The binder covers a surface on isochorismatase domain-containing protein 1, from Obtectomera, that is greasy in the middle and charged at its rim. Two target strands, around A18 to C22 and A119 to L123, form the core. On one side lie F28, I32, V38, A42 and M45; on another, Y57, M80 and Y82; on a third, V110, L142 and I145. K16, K84, E116 and D117 add charge near the edges.

The starting design is a 64-residue minibinder. Its first strand, V3 to Q9, forms backbone hydrogen bonds with both target strands, and two helices follow. Every structure and every verdict on binding here comes from computation; nothing has been measured.

Target sequence: MAARSILKLGALDAPKTAFLLCDVQETFRPHIKHFKEVVKVANKMMAAAKHFKIPVYVSEQYPQGLGHTTKDISLTDAAMVYEKTRFSMFTPELQERLNKDAHVCIEQTVIDLLNEDIAVHVLADGVSSRSLMDRGLALQRLQTIGCFVGTSENVLFKLLKDKNNPAFKAISKLNTTPTADEFGKGCLVEQV

Starting design: MIVAFVVLQLPNYKSFDEFVDRFAKREDDDDDDADDEERRRRLIERIMSAVSSLLSAFADSASS

Co-folded model of the target and the binder:
């Protein structure tokens, strides 16, 4: 089937947008490369969400055992904080099958999201992992299966559309501090 | 283990609220006993869990 209209080409329209802050928990800080930089992007996006009136939803992995979202990010304006249990929606059997047939199961999850007409954009300067290699491979695989990968500056500029937006001045000020360069190339895995 | 800021876009709906309202009613088979706020909350939690699981699967499975 042919590709749909321009709306499926990664367009961003503020009324149709929600932000997710996923598992940015203080106890993960010593284990996540560039945790401080992810926090900077998160705070930038929280501030932008106020200007665009975009709801922000927060997830925390097993916070009773792993602790809560870092206090360096204010959650006062968050629309919801969802505390995932130790065993989320995926059962141990499903997780084991995903490890065994990862490409098939992950593609089905993306197909399910697309069937609900949910486009996923991942911020390359707002995502990290235990290693930069793992981060880069994850971003590459997410993009391959249909997620959009951009930077916080790029996403905010797309949400503005043009300088006639009343938030233009405030968003431009948020974008004066570069964030993507702190990840080296600031995007995908280097060719090896 | 992955930490992320993620942006969701619903290009075929007028707003995120419209999507949530329509999707929540379809999923619940019109159970009038359920609070609309509770239906909305459960749908959002399902979406967040799906996205979180997607992110985790790629971060963990890259090492095999």
């Amino acid at each position: 089937m042919a590709a749909r209209s321009i709306l499926k080409l990664g367009a961003l329209d503020a009324p149709k947008t929600a932000f997710l802050l996923c598992d940015v928990q203080e106890t993960f800080r010593p284990h996540i490369k560039h945790f401080k930089e992810v926090v900077k992007v998160a705070n930038k996006m929280m501030a932008a969400a106020k200007h665009f009136k975009i709801p922000v939803y927060v997830s925390e992995q097993y916070p009773q055992g792993l602790g809560h979202t870092t206090k360096d990010i204010s959650l006062t304006d968050a629309a919801m904080v969802y505390e995932k249990t130790r065993f989320s929606m995926f059962t141990p059997e499903l997780q084991e099958r995903l490890n065994k047939d990862a490409h098939v199961c992950i593609e089905q999850t993306v197909i399910d999201l697309l069937n609900e007409d949910i486009a996923v954009h991942v911020l390359a300067d707002g995502v990290s992992s235990r290693s930069l290699m793992d981060r880069g491979l994850a971003l590459q695989r997410l993009q391959t299966i249909g997620c959009f990968v951009g930077t916080s500056e790029n996403v905010l500029f797309k949400l503005l559309k043009d300088k006639n937006n009343p938030a233009f001045k405030a968003i431009s000020k948020l974008n004066t501090t570069p964030t993507a360069d702190e990840f080296g190339k600031g995007c995908l895995v280097e060719q090896v | 283990m992955i930490v992320a800021f993620v942006v969701l876009q619903l290009p075929n709906y007028k707003s995120f609220d419209e999507f949530v309202d329509r999707f929540a009613k379809r999923e619940d088979d019109d159970d009038d006993d359920a609070d609309d706020e509770e239906r909305r909350r459960r749908l959002i939690e399902r979406i967040m869990s799906a996205v979180s699981s997607l992110l985790s699967a790629f971060a963990d499975s890259a090492s095999s």

## N12G

Binder residue N12 sits in the loop after the strand, where its side chain touches target residue D117 and hydrogen-bonds to it. The mutation N12G removes that side chain. Does N12G weaken the interaction between the binder and the target?

Prediction: No, the interaction is essentially unaffected, and the starting design remains the best design so far. G12 has no steady contact with the target. A likely reading is that one polar contact at the rim adds little to the modelled binding.

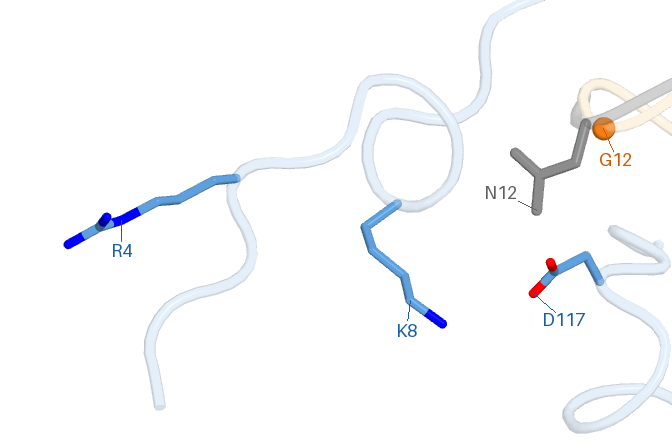
Close-up of N12G, with the old side chain in gray, the new one in orange and target residues R4, K8 and D117 in blue. In every panel, a dashed line is a polar contact in that particular model; the text counts only contacts that most of the models share.

## M1H

M1, at the start of the binder, rests against target residues F28, H31 and I32, and its backbone hydrogen-bonds to S129. M1H replaces a flexible, greasy side chain with a more polar ring. Does M1H weaken or strengthen binding to the target?

Prediction: Neither; it's steady, so M1 stays. H1 keeps only F28, and L55 on the second helix loses its contact with C22. The contacts alone would suggest a loss, and they don't explain why none is predicted.

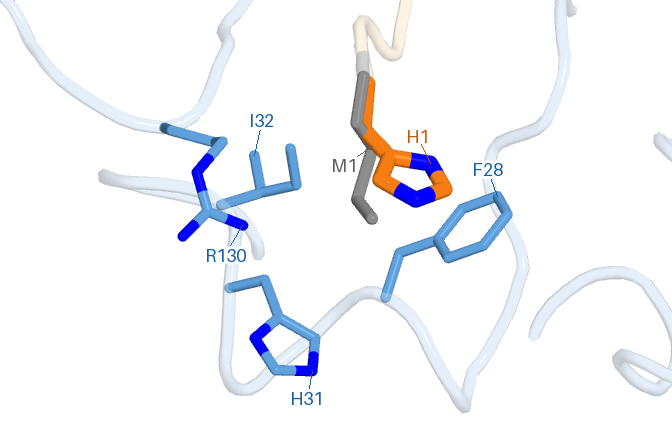
Close-up of M1H beside target residues F28, H31, I32 and R130.

## F5L, Y13E and F19Y

F5, in the middle of the binder's strand, fills a greasy pocket formed by F19, L21, A42, M45 and L123 of the target. Y13, in the loop, touches D117, and F19 of the binder's first helix touches I118. This design changes all three: F5L, Y13E and F19Y. I only have budget for variants that improve binding. Does it qualify?

Prediction: It doesn't; binding goes down, and none of the three is kept. L5 still reaches L21, A42 and L123 but loses F19 and M45. E13 is left with a marginal contact to K16, while Y19 gains a hydrogen bond to E116. The smaller side chain at position 5 may fill the pocket less well, but the three mutations can't be separated.

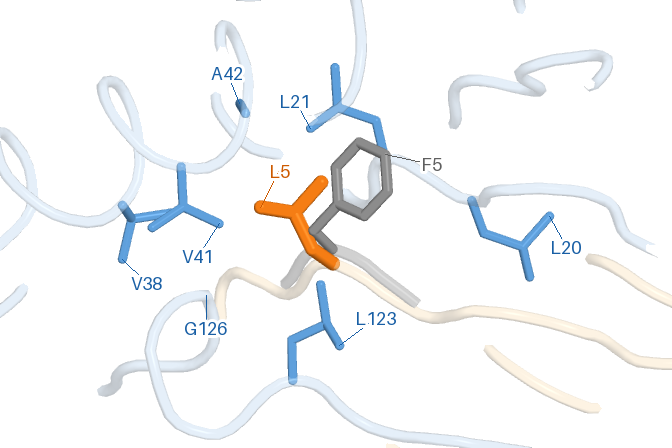
Close-up of F5L beside target residues L20, L21, V38, V41, A42, L123 and G126.

## M48F

M48 faces the target from the binder's second helix, touching L20, Y57, V58 and Y82. M48F swaps its flexible chain for a flat aromatic ring. Does M48F weaken the interaction between the binder and the target?

Prediction: Yes, it weakens the interaction, and M48 stays. F48 touches everything M48 did and adds C22 and S59, though I2 loses V127. The contact list doesn't explain the drop; perhaps the bulky, stiffer ring is harder to accommodate.

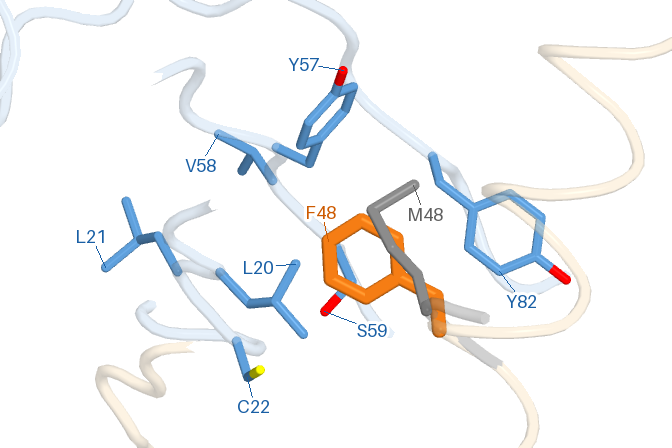
Close-up of M48F beside target residues L20, L21, C22, Y57, V58, S59 and Y82.

## S52A, L54V and A62V

S52 and L54 also lie on the second helix. S52 hydrogen-bonds to K84, and L54 sits against V110 and L142. A62, in the tail, has no steady contact. The mutations are S52A, L54V and A62V. Does this design weaken or strengthen binding to the target?

Prediction: Weakens, so all three are dropped. A52 can't replace the side-chain hydrogen bond, and V54 no longer has a steady contact. V62 does find D134 and L137, without making up the difference. Lost polar and greasy contacts plausibly both matter, but the trial doesn't isolate either.

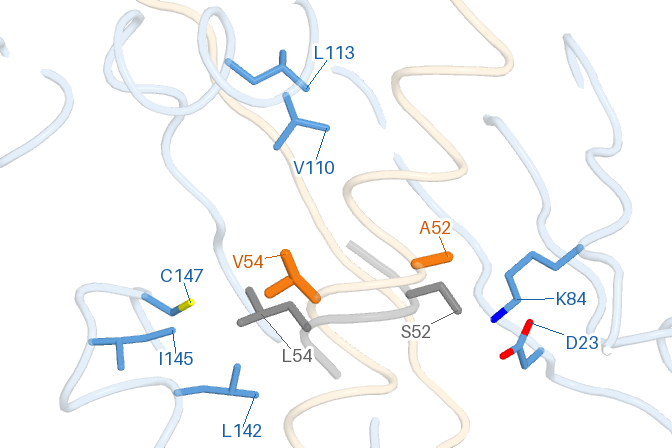
Close-up of S52A and L54V beside target residues D23, K84, V110, L113, L142, I145 and C147.

## M1F, I44Y and A62D

M1 again touches F28, H31 and I32. I44, on the second helix, touches Y57 and M80, and A62 touches nothing steadily. Here the mutations are M1F, I44Y and A62D. I only have budget for variants that improve binding. Does this design qualify?

Prediction: It doesn't; binding goes down by a large margin, and the best design so far is unchanged. Yet F1 keeps F28, I32 and its backbone hydrogen bond, Y44 gains a hydrogen bond to Y57, and D62 remains without steady contact. The contacts don't explain so large a loss, and no single mutation can be blamed.

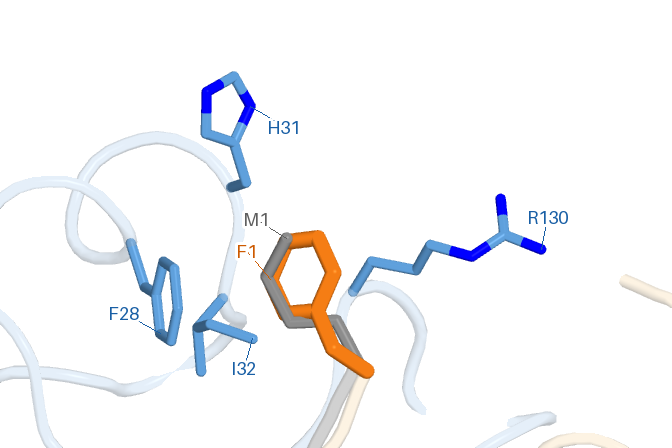
Close-up of M1F beside target residues F28, H31, I32 and R130.

## I2Q, Y13E and F16I

I2 touches V127 of the target, Y13 touches D117, and F16, at the start of the first helix, lies against A18 and Y57 while its backbone bonds to that of P15. The mutations are I2Q, Y13E and F16I. Does this design weaken the interaction between the binder and the target?

Prediction: Yes, it weakens the interaction severely, and none of the mutations is carried forward. Q2 has only marginal contacts, E13 has little beyond a weak touch on K16, and I16 keeps Y57 but loses A18 and the backbone bond. Replacing greasy or aromatic side chains with polar or smaller ones likely costs contact, though the shares are unknown.

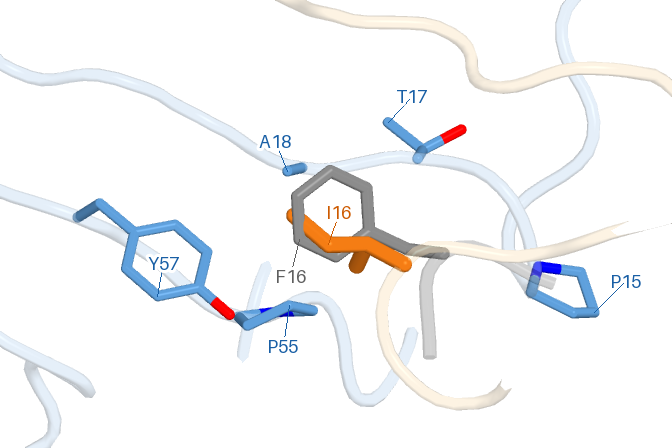
Close-up of F16I beside target residues P15, T17, A18, P55 and Y57.

## L54S

L54 returns alone. In the best design so far it sits against V110 and L142, in a greasy patch of the target. L54S makes it short and polar. Does L54S weaken or strengthen binding to the target?

Prediction: Weakens, and L54 stays. S54 has no steady contact with the target. Neighboring L55 picks up L142 but gives up C22, and S52 loses its side-chain packing against K84. The likely reason is that serine is too small and too polar to replace leucine here.

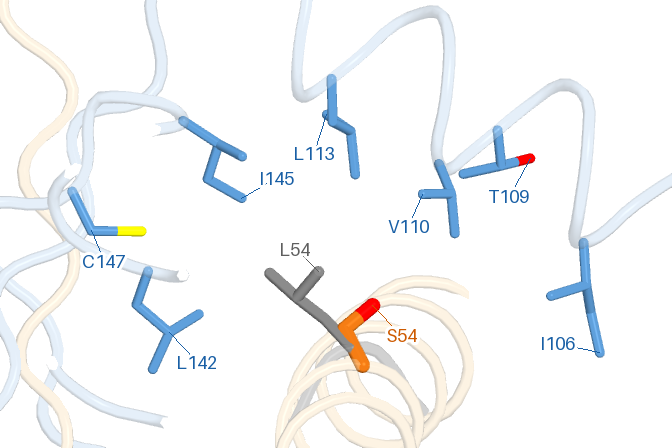
Close-up of L54S beside target residues I106, T109, V110, L113, L142, I145 and C147.

## V3H, M48R and S53K

V3, early in the strand, is surrounded by D23, V24, I32, V38 and S128, and its backbone pairs with that of S128. M48 touches L20, Y57, V58 and Y82, while S53 has no steady contact. The mutations are V3H, M48R and S53K. I only have budget for variants that improve binding. Does this design qualify?

Prediction: It doesn't; binding goes down sharply, and V3, M48 and S53 all stay. The modelled complex is too uncertain for its new contacts to be read. Placing polar or charged side chains at two largely greasy sites is a plausible cause, but the mutations aren't tested separately.

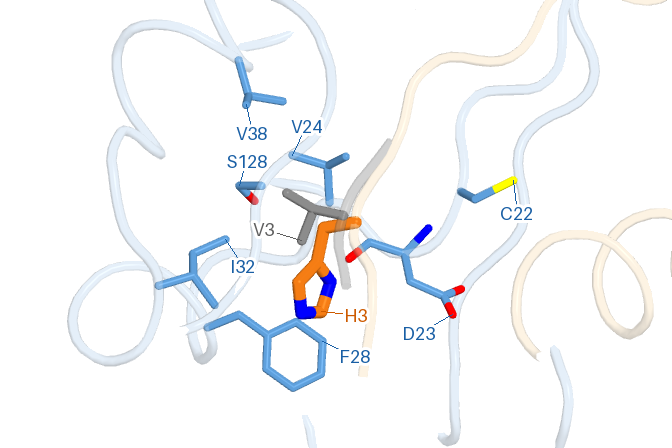
Close-up of V3H beside target residues C22, D23, V24, F28, I32, V38 and S128.

## A4G, R46Y and A57G

A4 touches V127 and pairs through its backbone with C22. On the second helix, R46 has no steady contact and A57 only grazes I106. The mutations are A4G, R46Y and A57G. Does this design weaken the interaction between the binder and the target?

Prediction: No, the interaction is essentially unaffected, and the best design so far stands. G4 keeps the backbone pairing but loses V127, Y46 gains T109, and G57 only grazes R141. Elsewhere, V3 loses V24 and V38, and M48 loses L20. Gains and losses may offset one another, but the combination hides any individual effects.

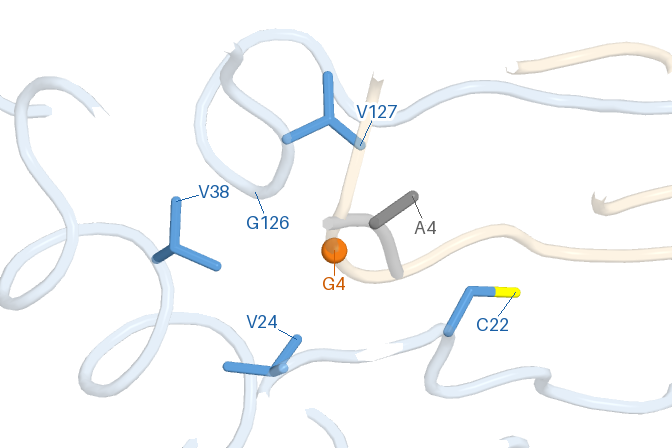
Close-up of A4G beside target residues C22, V24, V38, G126 and V127.

## E45L

E45, on the second helix, rests against Y82 of the target. E45L trades its negative charge for a greasy side chain. Does E45L weaken or strengthen binding to the target?

Prediction: Weakens, so E45 stays. L45 still touches Y82, and M48 and L55 even gain S59 and L142. The contacts don't explain the result; all that can be said is that added greasiness doesn't help here.

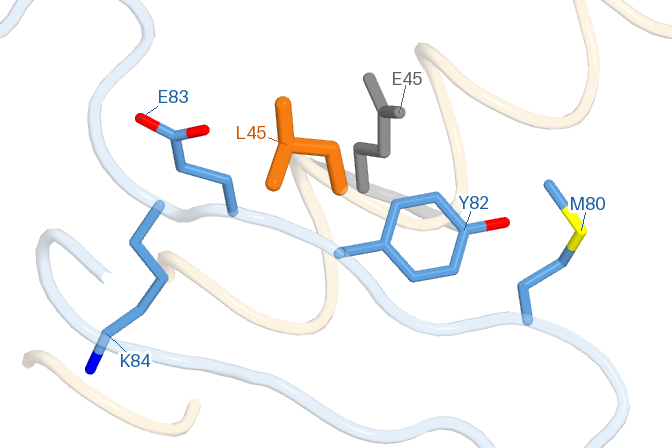
Close-up of E45L beside target residues M80, Y82, E83 and K84.

## Y13F

Y13, in the loop, touches D117 of the target. Y13F removes only the hydroxyl group and keeps the ring. I only have budget for variants that improve binding. Does Y13F qualify?

Prediction: It doesn't; binding is flat, and Y13 stays. F13 makes only slight contact with K16 and E116. The hydroxyl group, it seems, contributes little to the modelled binding.

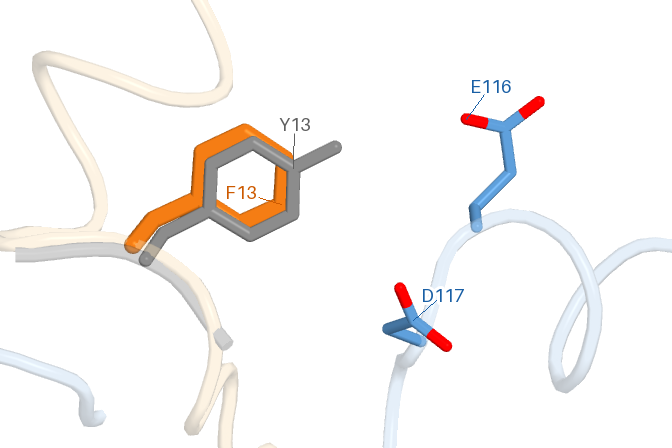
Close-up of Y13F beside target residues E116 and D117.

## F23R

F23, on the first helix, lies against E116, a negatively charged target residue. F23R replaces the greasy ring with a long, positively charged side chain. Does F23R weaken the interaction between the binder and the target?

Prediction: No, the interaction tightens, and F23R is carried forward in a new best design so far. R23 still touches E116 and now forms a salt bridge with it, although L8 loses V120. Opposite charges offer a simple likely reason, and here the mutation stands alone.

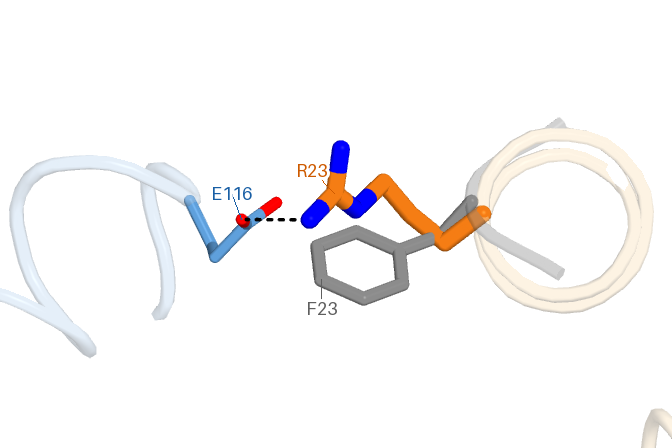
Close-up of F23R beside target residue E116.

## F5I, L8Q and M48F

Now with R23 in place, F5 still fills its pocket of F19, L21, A42, M45 and L123. L8, also in the strand, touches L20 and I118, and M48 touches L20, Y57 and Y82. The mutations are F5I, L8Q and M48F. Does this design weaken or strengthen binding to the target?

Prediction: Weakens, and by a lot; the design with R23 remains the best. No reliable arrangement of the complex emerges, so the new contacts can't be described. Putting polar glutamine at a greasy site may contribute, but the three effects can't be told apart.

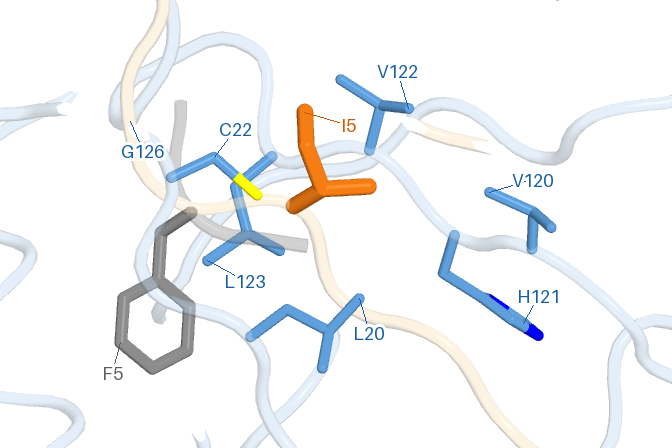
Close-up of F5I, with the variant laid onto the earlier design's pose, beside target residues L20, C22, V120, H121, V122, L123 and G126.

## V3I, L10V and M48I

V3 touches D23, V24, I32 and V38. L10, just past the strand, touches I118 and bonds through its backbone to K16. M48 touches L20, Y57 and Y82. The mutations are V3I, L10V and M48I, all of which keep the side chains greasy. I only have budget for variants that improve binding. Does this design qualify?

Prediction: It qualifies; binding goes up, and all three join R23 in the best design so far. I3 keeps its contacts and adds F35, V10 trades I118 for K16, and I48 adds S59. R23 now pairs with D117 instead of E116, and N12 loses its hydrogen bond to D117. Fuller greasy packing at positions 3 and 48 is a reasonable inference, but the credit belongs to the set.

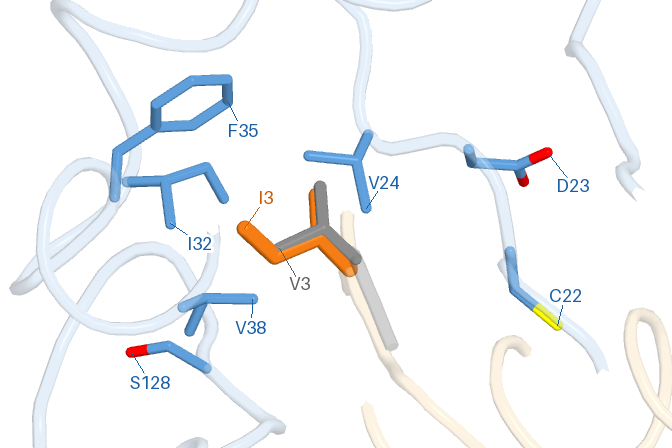
Close-up of V3I beside target residues C22, D23, V24, I32, F35, V38 and S128.

## S49D

S49, on the second helix, makes only slight contact with Y82. S49D adds a negative charge and a longer side chain. Does S49D weaken the interaction between the binder and the target?

Prediction: No, the interaction is essentially unaffected, and S49 stays. D49 does hydrogen-bond to Y82, but I48 loses L20 and Y57. The new polar contact may simply be offset by that lost greasy contact.

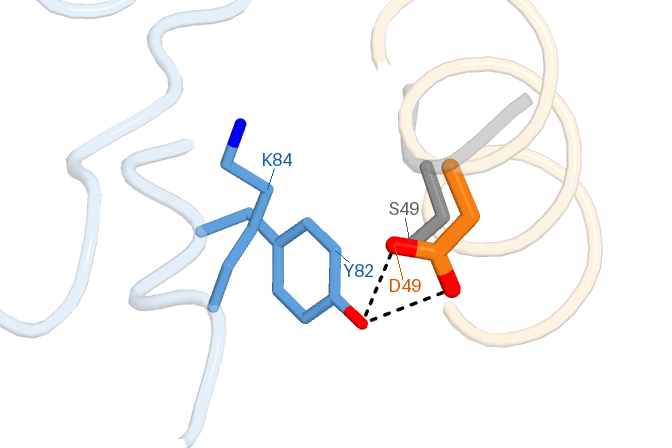
Close-up of S49D beside target residues Y82 and K84.

## The final design

The best design overall carries F23R, V3I, L10V and M48I, and it is predicted to bind far better than the starting design.

Final design: MIIAFVVLQVPNYKSFDEFVDRRAKREDDDDDDADDEERRRRLIERIISAVSSLLSAFADSASS

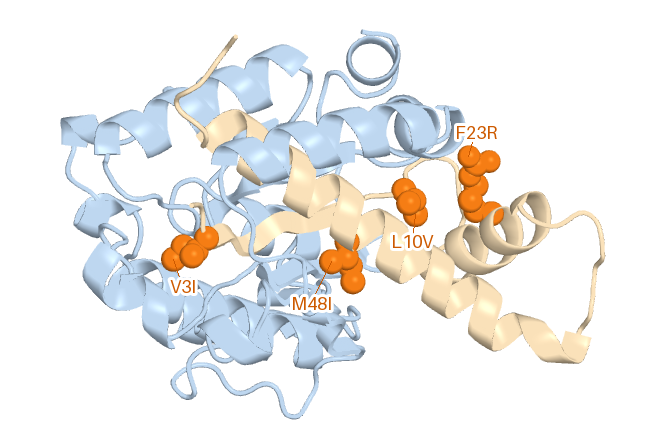
The whole final complex, with the target in pale blue, the binder in pale orange and the side chains that differ from the starting design as orange spheres.

## What does this target want from a binder?

The predictions favor a strand that pairs with both target strands and fills the pockets beside them with greasy side chains. At position 3, isoleucine appears in an improved set and histidine in a much weaker one. Phenylalanine at position 5 is worth keeping: leucine and isoleucine there both appear only in weakened combinations, so the evidence is suggestive.

On the second helix, position 48 favors a flexible or branched greasy side chain. Phenylalanine alone weakens predicted binding, and isoleucine belongs to an improved set. Position 54 wants leucine, since serine alone costs binding and valine appears in a weaker trio. Glutamate is the better choice at 45, for reasons the contacts don't show.

The clearest single gain is arginine at 23, facing the acidic pair E116 and D117. Positions 1, 12, 13 and 49 tolerate at least one change each, so a contact gained or lost at the rim is a poor guide by itself. What to avoid, on these predictions, is polar or charged side chains in the greasy core, and the assumption that more contacts always mean tighter binding.